# Fitting a nanobody to a Nostoc WD40 repeat protein

The surface this nanobody covers is a patch of strands and loops, mostly in the first half of the target sequence, where hydrophobic side chains lie among polar groups and exposed backbone. The target is a WD40 repeat domain-containing protein from an unclassified Nostoc, and the sequence may be just one domain of it.

Target sequence: MWDSIESLAISPDGKILICGNYDGTIKLWSLEQGKLLHTWRDGSSSVLGLALSRDGKTLASSNEDSTIHIWQFK

Starting nanobody: QVQLVESGGGLVQAGASLRLSCAASGSSLSSDNVVMGWYRQAPGKQRELVAAIIFGRGRSNYADSVKGRFTISRDRAKNMVYLQMNSLKPEDTAVYYCNFRLFEGDEVENSWGQGTQVTVSS

In silico complex, binder last:
């Protein structure tokens, strides 16, 4: 499955699950609402790792192609 | 529907270890988009995430309060998820719940077990 979950991170309050996917997308899920909130493309290769900062505002991704991306949330 | 049955709880002394087991059954377990986990709820507190694991890939994540002491694992062939709890503290006293989440489309299917009590005395 190209949208298979490969990696995860959890927001500091435990209410948002961030999933890195095989197809290179990142998805944010509301665990309270049971709903997908956002999808964006991180790259063209699988998102193998995710790390979220303690304040929940900075996400680092690691990818199958050996790239690392830094995402900032407001 | 997925059914979840926890076992392995009990009363132990501080510093001891316990291993919780969660047996899962149901048609959705073969999906690549299953995340299973353990939550806990102490008296008067909200239920909080302890650990989560991607059932297919085996990658996991932990609450800060348990990092280095607890390990989540799974056995895909037996449809089991485990929580190895080492160096237990009185603060770990809670009912521990197994959780199943299936992420499909824009929705999350969510299932809970009945819970298993863990009590850690000083």

Numbering runs sequentially along each chain, with no antibody scheme. The structures and binding effects here are computed rather than measured, and they may be mistaken.

At the start, the binder's CDR1 and CDR2 loops lie mainly along the target's Ser4 to Leu8, while CDR3 reaches across to the region from Trp29 to Leu36. At each step, a script makes one or more replacements in the best design so far, which we call the parent.

## 1. V35G

The binder's Val35, in CDR1, rests against the target's Leu8. The predicted outcome of V35G is a large loss of binding.

The variant has no reliable bound arrangement, so there are no new contacts to inspect. Glycine removes a hydrophobic side chain and loosens the backbone, and either could be responsible. Val35 stays.

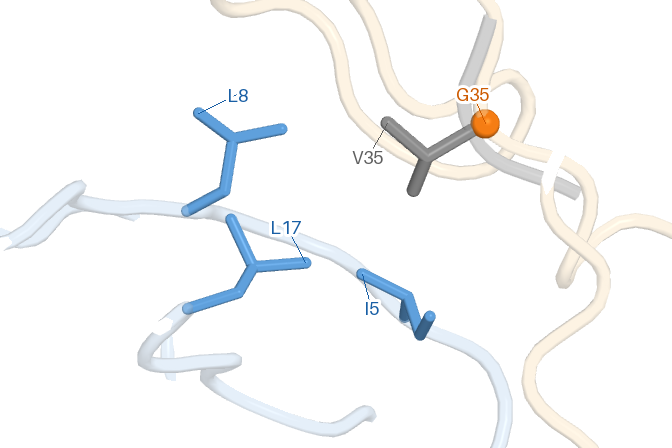
V35G laid onto the parent's pose near the target's Ile5, Leu8 and Leu17, with the old side chain gray, the new residue orange and the target blue. In every panel, a dashed line is a polar contact in that particular model; the text follows the consensus of the predictions, so the two can differ.

## 2. D32S

Also in CDR1, Asp32 forms a hydrogen bond with the target's Ser4. As far as predicted binding goes, D32S is about neutral.

Serine makes a hydrogen bond to the same partner, which suggests that the negative charge adds little here. The parent is kept.

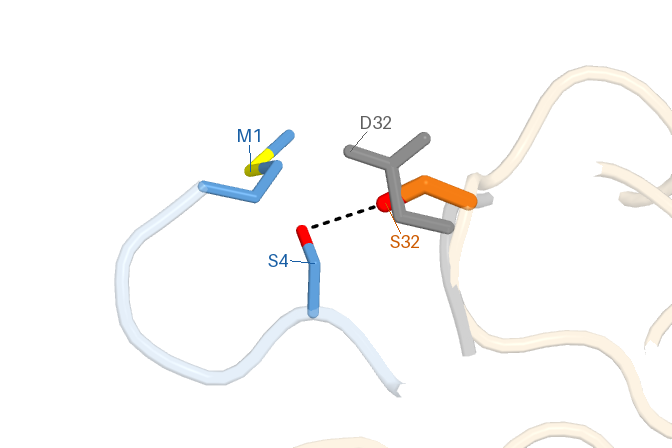
D32S beside the target's Met1 and Ser4.

## 3. R57H

Arg57 in CDR2 lies against the target's Glu6 and forms a salt bridge with it. The R57H variant is expected to bind much as the parent does.

Histidine still touches Glu6, but trades the salt bridge for a hydrogen bond to the backbone of the target's Ile5. Elsewhere, the binder's Ala52 meets the target's Leu8, and its Arg101 bonds to the backbone of the target's Leu31, while its Asp32 lets go of Ser4. These gains and losses may cancel. Arg57 remains.

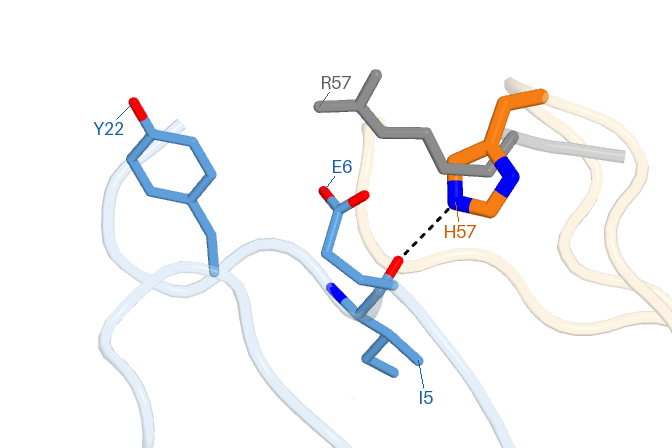
R57H with the target's Ile5, Glu6 and Tyr22.

## 4. N61V

Asn61 in CDR2 holds a polar side chain against the target's Leu8. Here's what N61V does in the model: it raises affinity.

Valine keeps the Leu8 contact and adds the target's Ala9 and Ile10. All three are nonpolar, so a small hydrophobic group probably suits them better than an amide that needs hydrogen-bond partners. This variant becomes the parent.

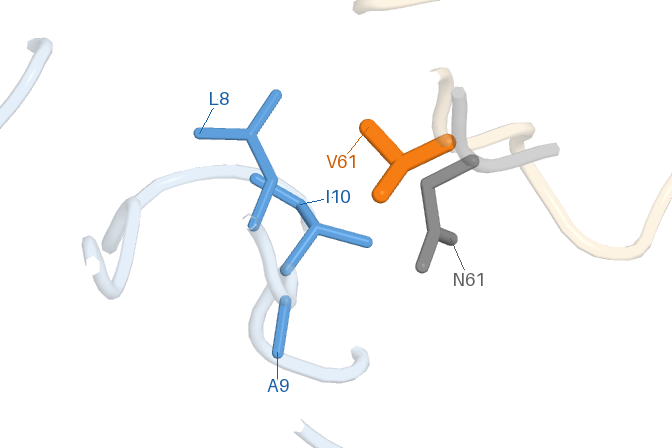
N61V alongside the target's Leu8, Ala9 and Ile10.

## 5. I54L

Ile54, in CDR2, spans the target's Ile5, Glu6, Ser7 and Leu8. With I54L, predicted affinity is greatly improved.

Leucine touches Ile5, Glu6 and Leu8 but no longer Ser7, and the binder's Val35 loses its contact with Leu8. The contacts alone don't explain the gain. Leucine is the same size as isoleucine but branches one carbon farther from the backbone, which may let it settle more comfortably. Leu54 is carried forward.

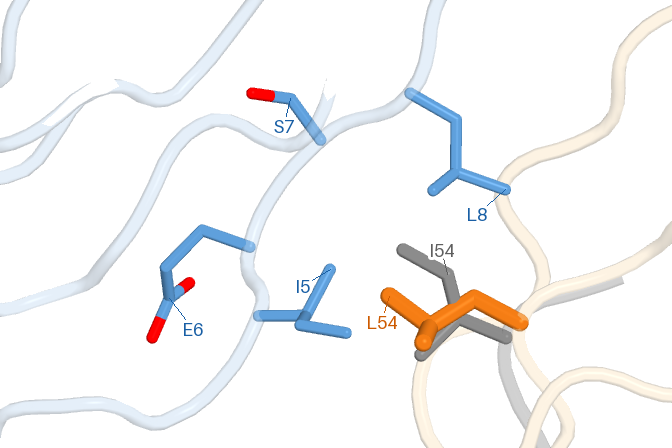
I54L against the target's Ile5, Glu6, Ser7 and Leu8.

## 6. L54M

The binder's Leu54 now sits on the target's Ile5, Glu6 and Leu8. The computed outcome of L54M is a steep drop in binding.

Methionine reaches all three and Ser7 as well. The binder's Asp64 gains a salt bridge with the target's Arg54, while its Asp32 parts from the target's Ser4. Being hydrophobic and within reach is apparently not enough: a flexible, unbranched chain may fit less snugly than leucine. Leu54 stays.

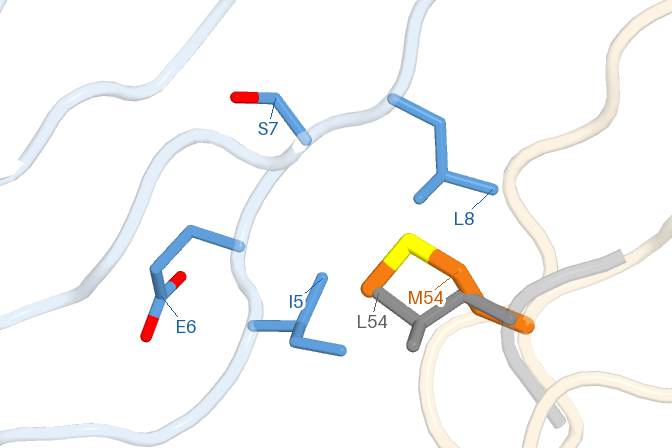
L54M with the target's Ile5, Glu6, Ser7 and Leu8.

## 7. R59N, G105A, D106Y and V108P

Arg59 in CDR2 hydrogen-bonds to the backbone of the target's Glu6 and Leu48 and leans on Ser7. In CDR3, Gly105 grazes the target's Trp29 and Leu36, Asp106 touches Leu36 and bonds to it backbone to backbone, and Val108 does the same with Gly34 while resting on Trp29. For predicted binding, these four replacements together are highly detrimental.

Asn59 keeps only the bond to Glu6, Ala105 brushes the target's Met1, and neither Tyr106 nor Pro108 holds a lasting contact. The binder's Asp32 also stops packing against the target's Ser4. Proline has no backbone NH and could disrupt the pairing between CDR3 and the target, though no single replacement can be blamed. None is kept.

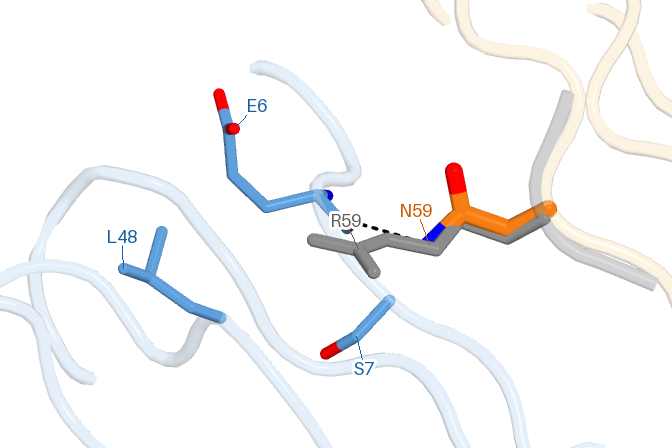
R59N near the target's Glu6, Ser7 and Leu48.

## 8. D32G, R101G, D106E and V108I

The binder's Asp32 touches and hydrogen-bonds to the target's Ser4, and Arg101 in CDR3 lies on the target's Leu31 and bonds to its backbone. Asp106 pairs with the target's Leu36, and Val108 with Gly34 beside Trp29. The variant with all four replacements is a stronger predicted binder than the parent.

Gly32 forms a backbone-to-backbone hydrogen bond with the target's Ile5, while Gly101 has no stable contact. Glu106 and Ile108 preserve their predecessors' packing and backbone bonds. The binder's Val35 now meets the target's Leu17 and its Phe103 meets Leu31, although its Arg57 keeps only the salt bridge to Glu6.

Removing two side chains may let the hydrophobic surfaces settle together, and isoleucine may cover Trp29 better, but the credit belongs to the set. All four pass into the new parent.

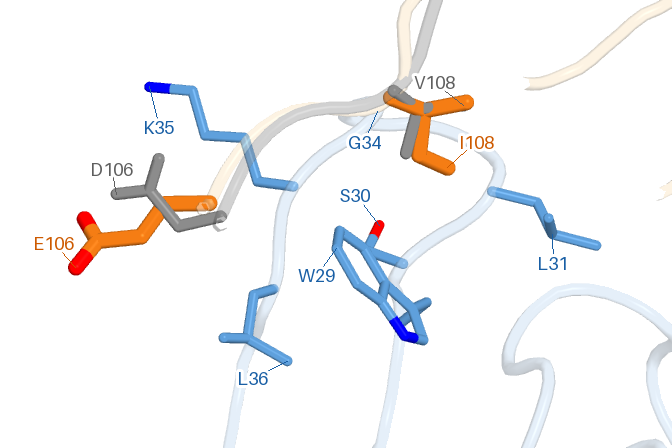
V108I and D106E with the target's Trp29, Ser30, Leu31, Gly34, Lys35 and Leu36.

## 9. V61F

The binder's Val61 covers the target's Leu8, Ala9 and Ile10. In the model, V61F lowers affinity.

Phenylalanine touches only Ile10, and the binder's Val35 loses the target's Leu17. The ring is probably too bulky to lie where valine does, so this site seems to need a compact side chain as well as a nonpolar one. Val61 remains.

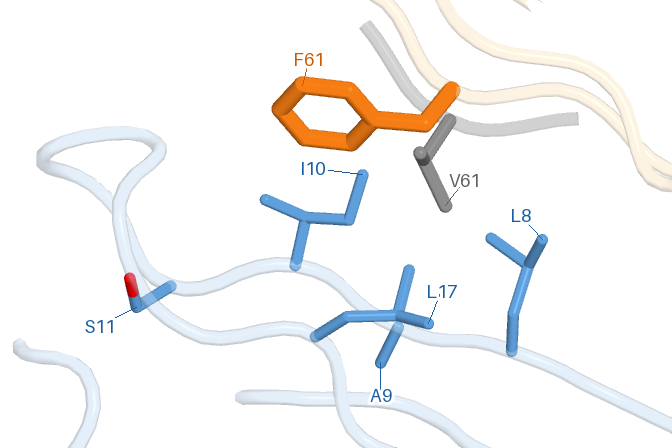
V61F near the target's Leu8, Ala9, Ile10, Ser11 and Leu17.

## 10. G32E, N33K, I53V and R57G

In CDR1, Gly32 and Asn33 both hydrogen-bond to the backbone of the target's Ile5, and Asn33 also rests against that residue. In CDR2, Ile53 just skims the target's Leu8, and Arg57 forms the salt bridge with Glu6. With this set, predicted affinity is severely compromised.

No dependable pose emerges. Two long, charged side chains may disturb CDR1's fit around Ile5 just as the salt bridge is removed, but the effects can't be separated. The parent is unchanged.

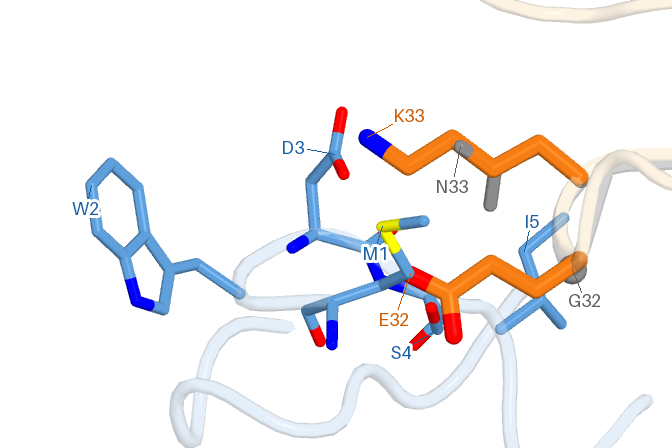
N33K and G32E laid onto the parent's pose, beside the target's Met1, Trp2, Asp3, Ser4 and Ile5.

## 11. V35A, R59S, F103L and E106Y

The binder's Val35 touches the target's Leu17, Arg59 bonds to the backbone of Glu6 and Leu48, and Glu106 pairs with Leu36. Phe103 in CDR3 sits among the target's Ile5, Leu17, Trp29 and Leu31. The expected outcome of replacing these four is a major loss of binding.

The model cannot place this variant with confidence. Shrinking both Val35 and Phe103 plausibly leaves the hydrophobic patch underfilled, and serine lacks arginine's reach. Any of the four could contribute, and all are dropped.

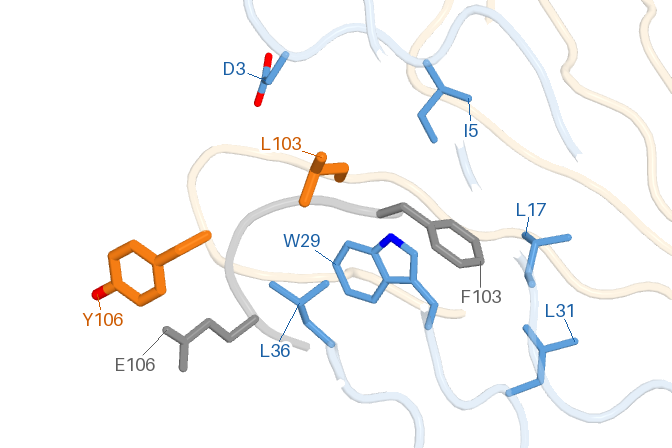
F103L and E106Y laid onto the parent's pose, with the target's Asp3, Ile5, Leu17, Trp29, Leu31 and Leu36.

## 12. L54R

Back in CDR2, Leu54 contacts the target's Ile5, Glu6 and Leu8. Where computed binding is concerned, L54R is strongly detrimental.

Arginine touches Ile5 and Glu6 and bonds to the Ile5 backbone, but it misses Leu8 and forms no salt bridge with Glu6. The binder's Leu49 gains the target's Leu31, while its Val35 loses Leu17. A charged group seems a poor exchange for leucine's nonpolar fit, even with an acid nearby. Leu54 is retained.

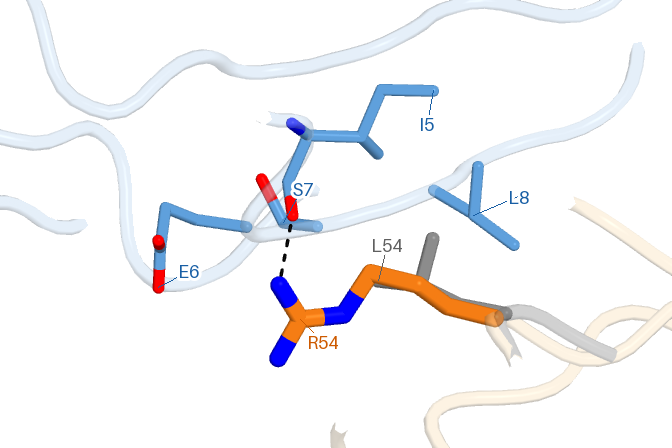
L54R with the target's Ile5, Glu6, Ser7 and Leu8.

## 13. L54Y

This step puts an aromatic ring in place of the same leucine, which lies on the target's Ile5, Glu6 and Leu8. The L54Y variant is predicted to bind more weakly than the parent.

Tyrosine touches only Ile5. The binder's Asn33, Arg57 and Arg59 pick up contacts with the target's Asp3, Glu6 and Leu8, respectively. However, its Gly32 loses the bond to Ile5, and its Phe103 loses both Ile5 and Leu31. The ring probably forces the neighboring loops to shift, and the parent is kept.

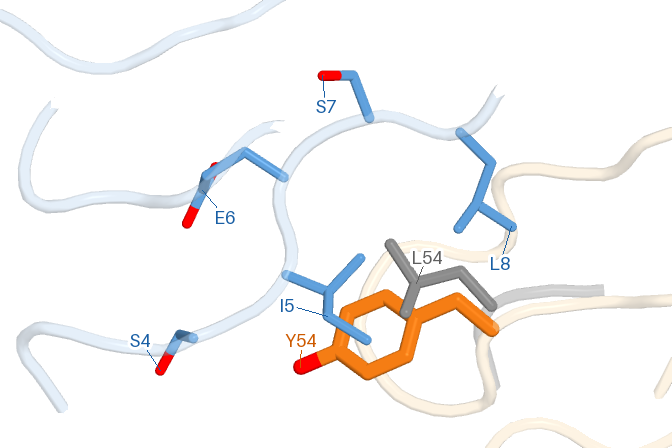
L54Y near the target's Ser4, Ile5, Glu6, Ser7 and Leu8.

## 14. N33Y, L54F, E107G and I108T

The binder's Asn33 and Leu54 both touch the target's Ile5, with Leu54 extending to Glu6 and Leu8. In CDR3, Glu107 lightly brushes the target's Trp29, Gly34 and Lys35, while Ile108 rests on Trp29 and pairs with Gly34. Here's what the four replacements do: they sharply lower modelled affinity.

The bound arrangement is too uncertain to read. Two new rings may crowd Ile5, and threonine offers Trp29 less hydrophobic surface, but these are guesses about a combined effect. Nothing carries forward.

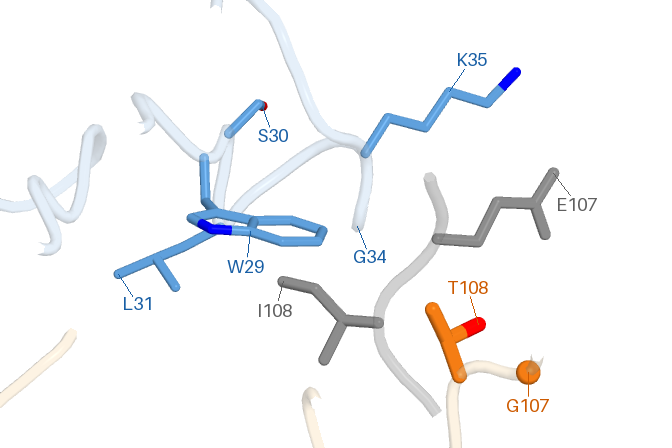
I108T and E107G laid onto the parent's pose, beside the target's Trp29, Ser30, Leu31, Gly34 and Lys35.

## 15. G32K

Gly32 in CDR1 bonds through its backbone to that of the target's Ile5. With G32K, predicted affinity is essentially unaltered.

Lysine gives up that bond and lies against the target's Ser4 instead. Together with D32S, this suggests a tolerant position where neither charge nor one particular bond is decisive. Gly32 stays.

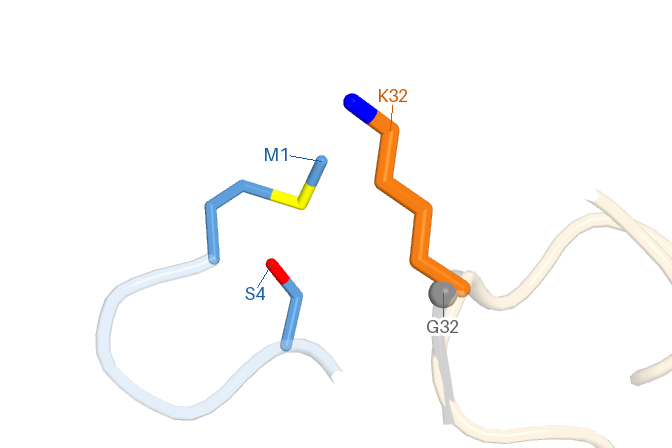
G32K beside the target's Met1 and Ser4.

## 16. R59M, G105F, E107L and I108S

The binder's Arg59 bonds to the backbone of the target's Glu6 and Leu48 and touches Ser7. Gly105 and Glu107 make only glancing contacts around the target's Trp29, while Ile108 sits against it and pairs with Gly34. The predicted outcome of these replacements is much weaker binding.

The model finds no trustworthy pose. Methionine cannot reproduce arginine's side-chain hydrogen bonds, serine offers Trp29 little cover, and phenylalanine may not fit where glycine was. Their separate shares are unknown, and the parent stands.

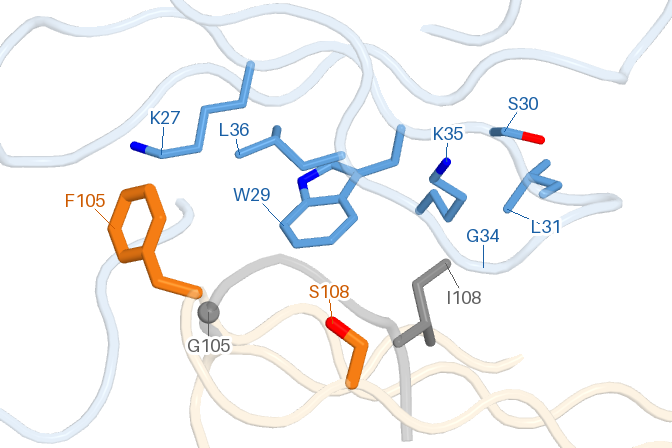
I108S and G105F laid onto the parent's pose, with the target's Lys27, Trp29, Ser30, Leu31, Gly34, Lys35 and Leu36.

## What this target wants from a binder

The best design is the one from step 8, carrying D32G, I54L, N61V, R101G, D106E and V108I. It is predicted to bind far better than the starting nanobody, and its interface is modelled with confidence.

Final nanobody: QVQLVESGGGLVQAGASLRLSCAASGSSLSSGNVVMGWYRQAPGKQRELVAAILFGRGRSVYADSVKGRFTISRDRAKNMVYLQMNSLKPEDTAVYYCNFGLFEGEEIENSWGQGTQVTVSS

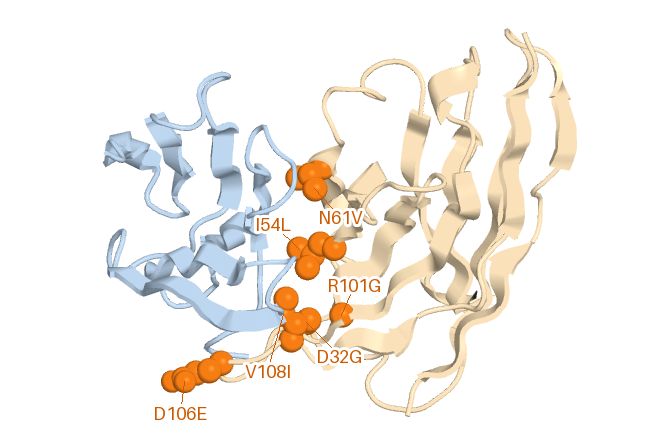
The whole final complex, with the target pale blue, the binder pale orange and the side chains that differ from the start as orange spheres.

The predictions favor closely fitted aliphatic side chains along the target's Ile5 to Ile10. The clearest preferences are leucine at binder position 54 and valine at 61, with the framework's Leu49 also resting on Ile10. The binder's Val35, Phe103 and Ile108 cover the hydrophobic patch formed by the target's Ile5, Leu17, Trp29 and Leu31, though only position 35 is tested alone.

Around these, the favored design bonds to exposed target backbone: the binder's Asn33 to Ile5, Arg59 to Glu6 and Leu48, and the CDR3 backbone at 106 and 108 to Leu36 and Gly34. Those positions change only in groups, so their individual needs are less certain. Binder position 32 appears forgiving, and 57 accepts histidine in place of arginine.

The predictions argue against glycine at binder position 35, phenylalanine at 61, and methionine, arginine or tyrosine at 54. They also disfavor every combination here that replaces Arg59, shrinks Phe103 or puts proline or a polar residue at 108. On this surface, shape appears to matter more than extra bulk or extra contacts.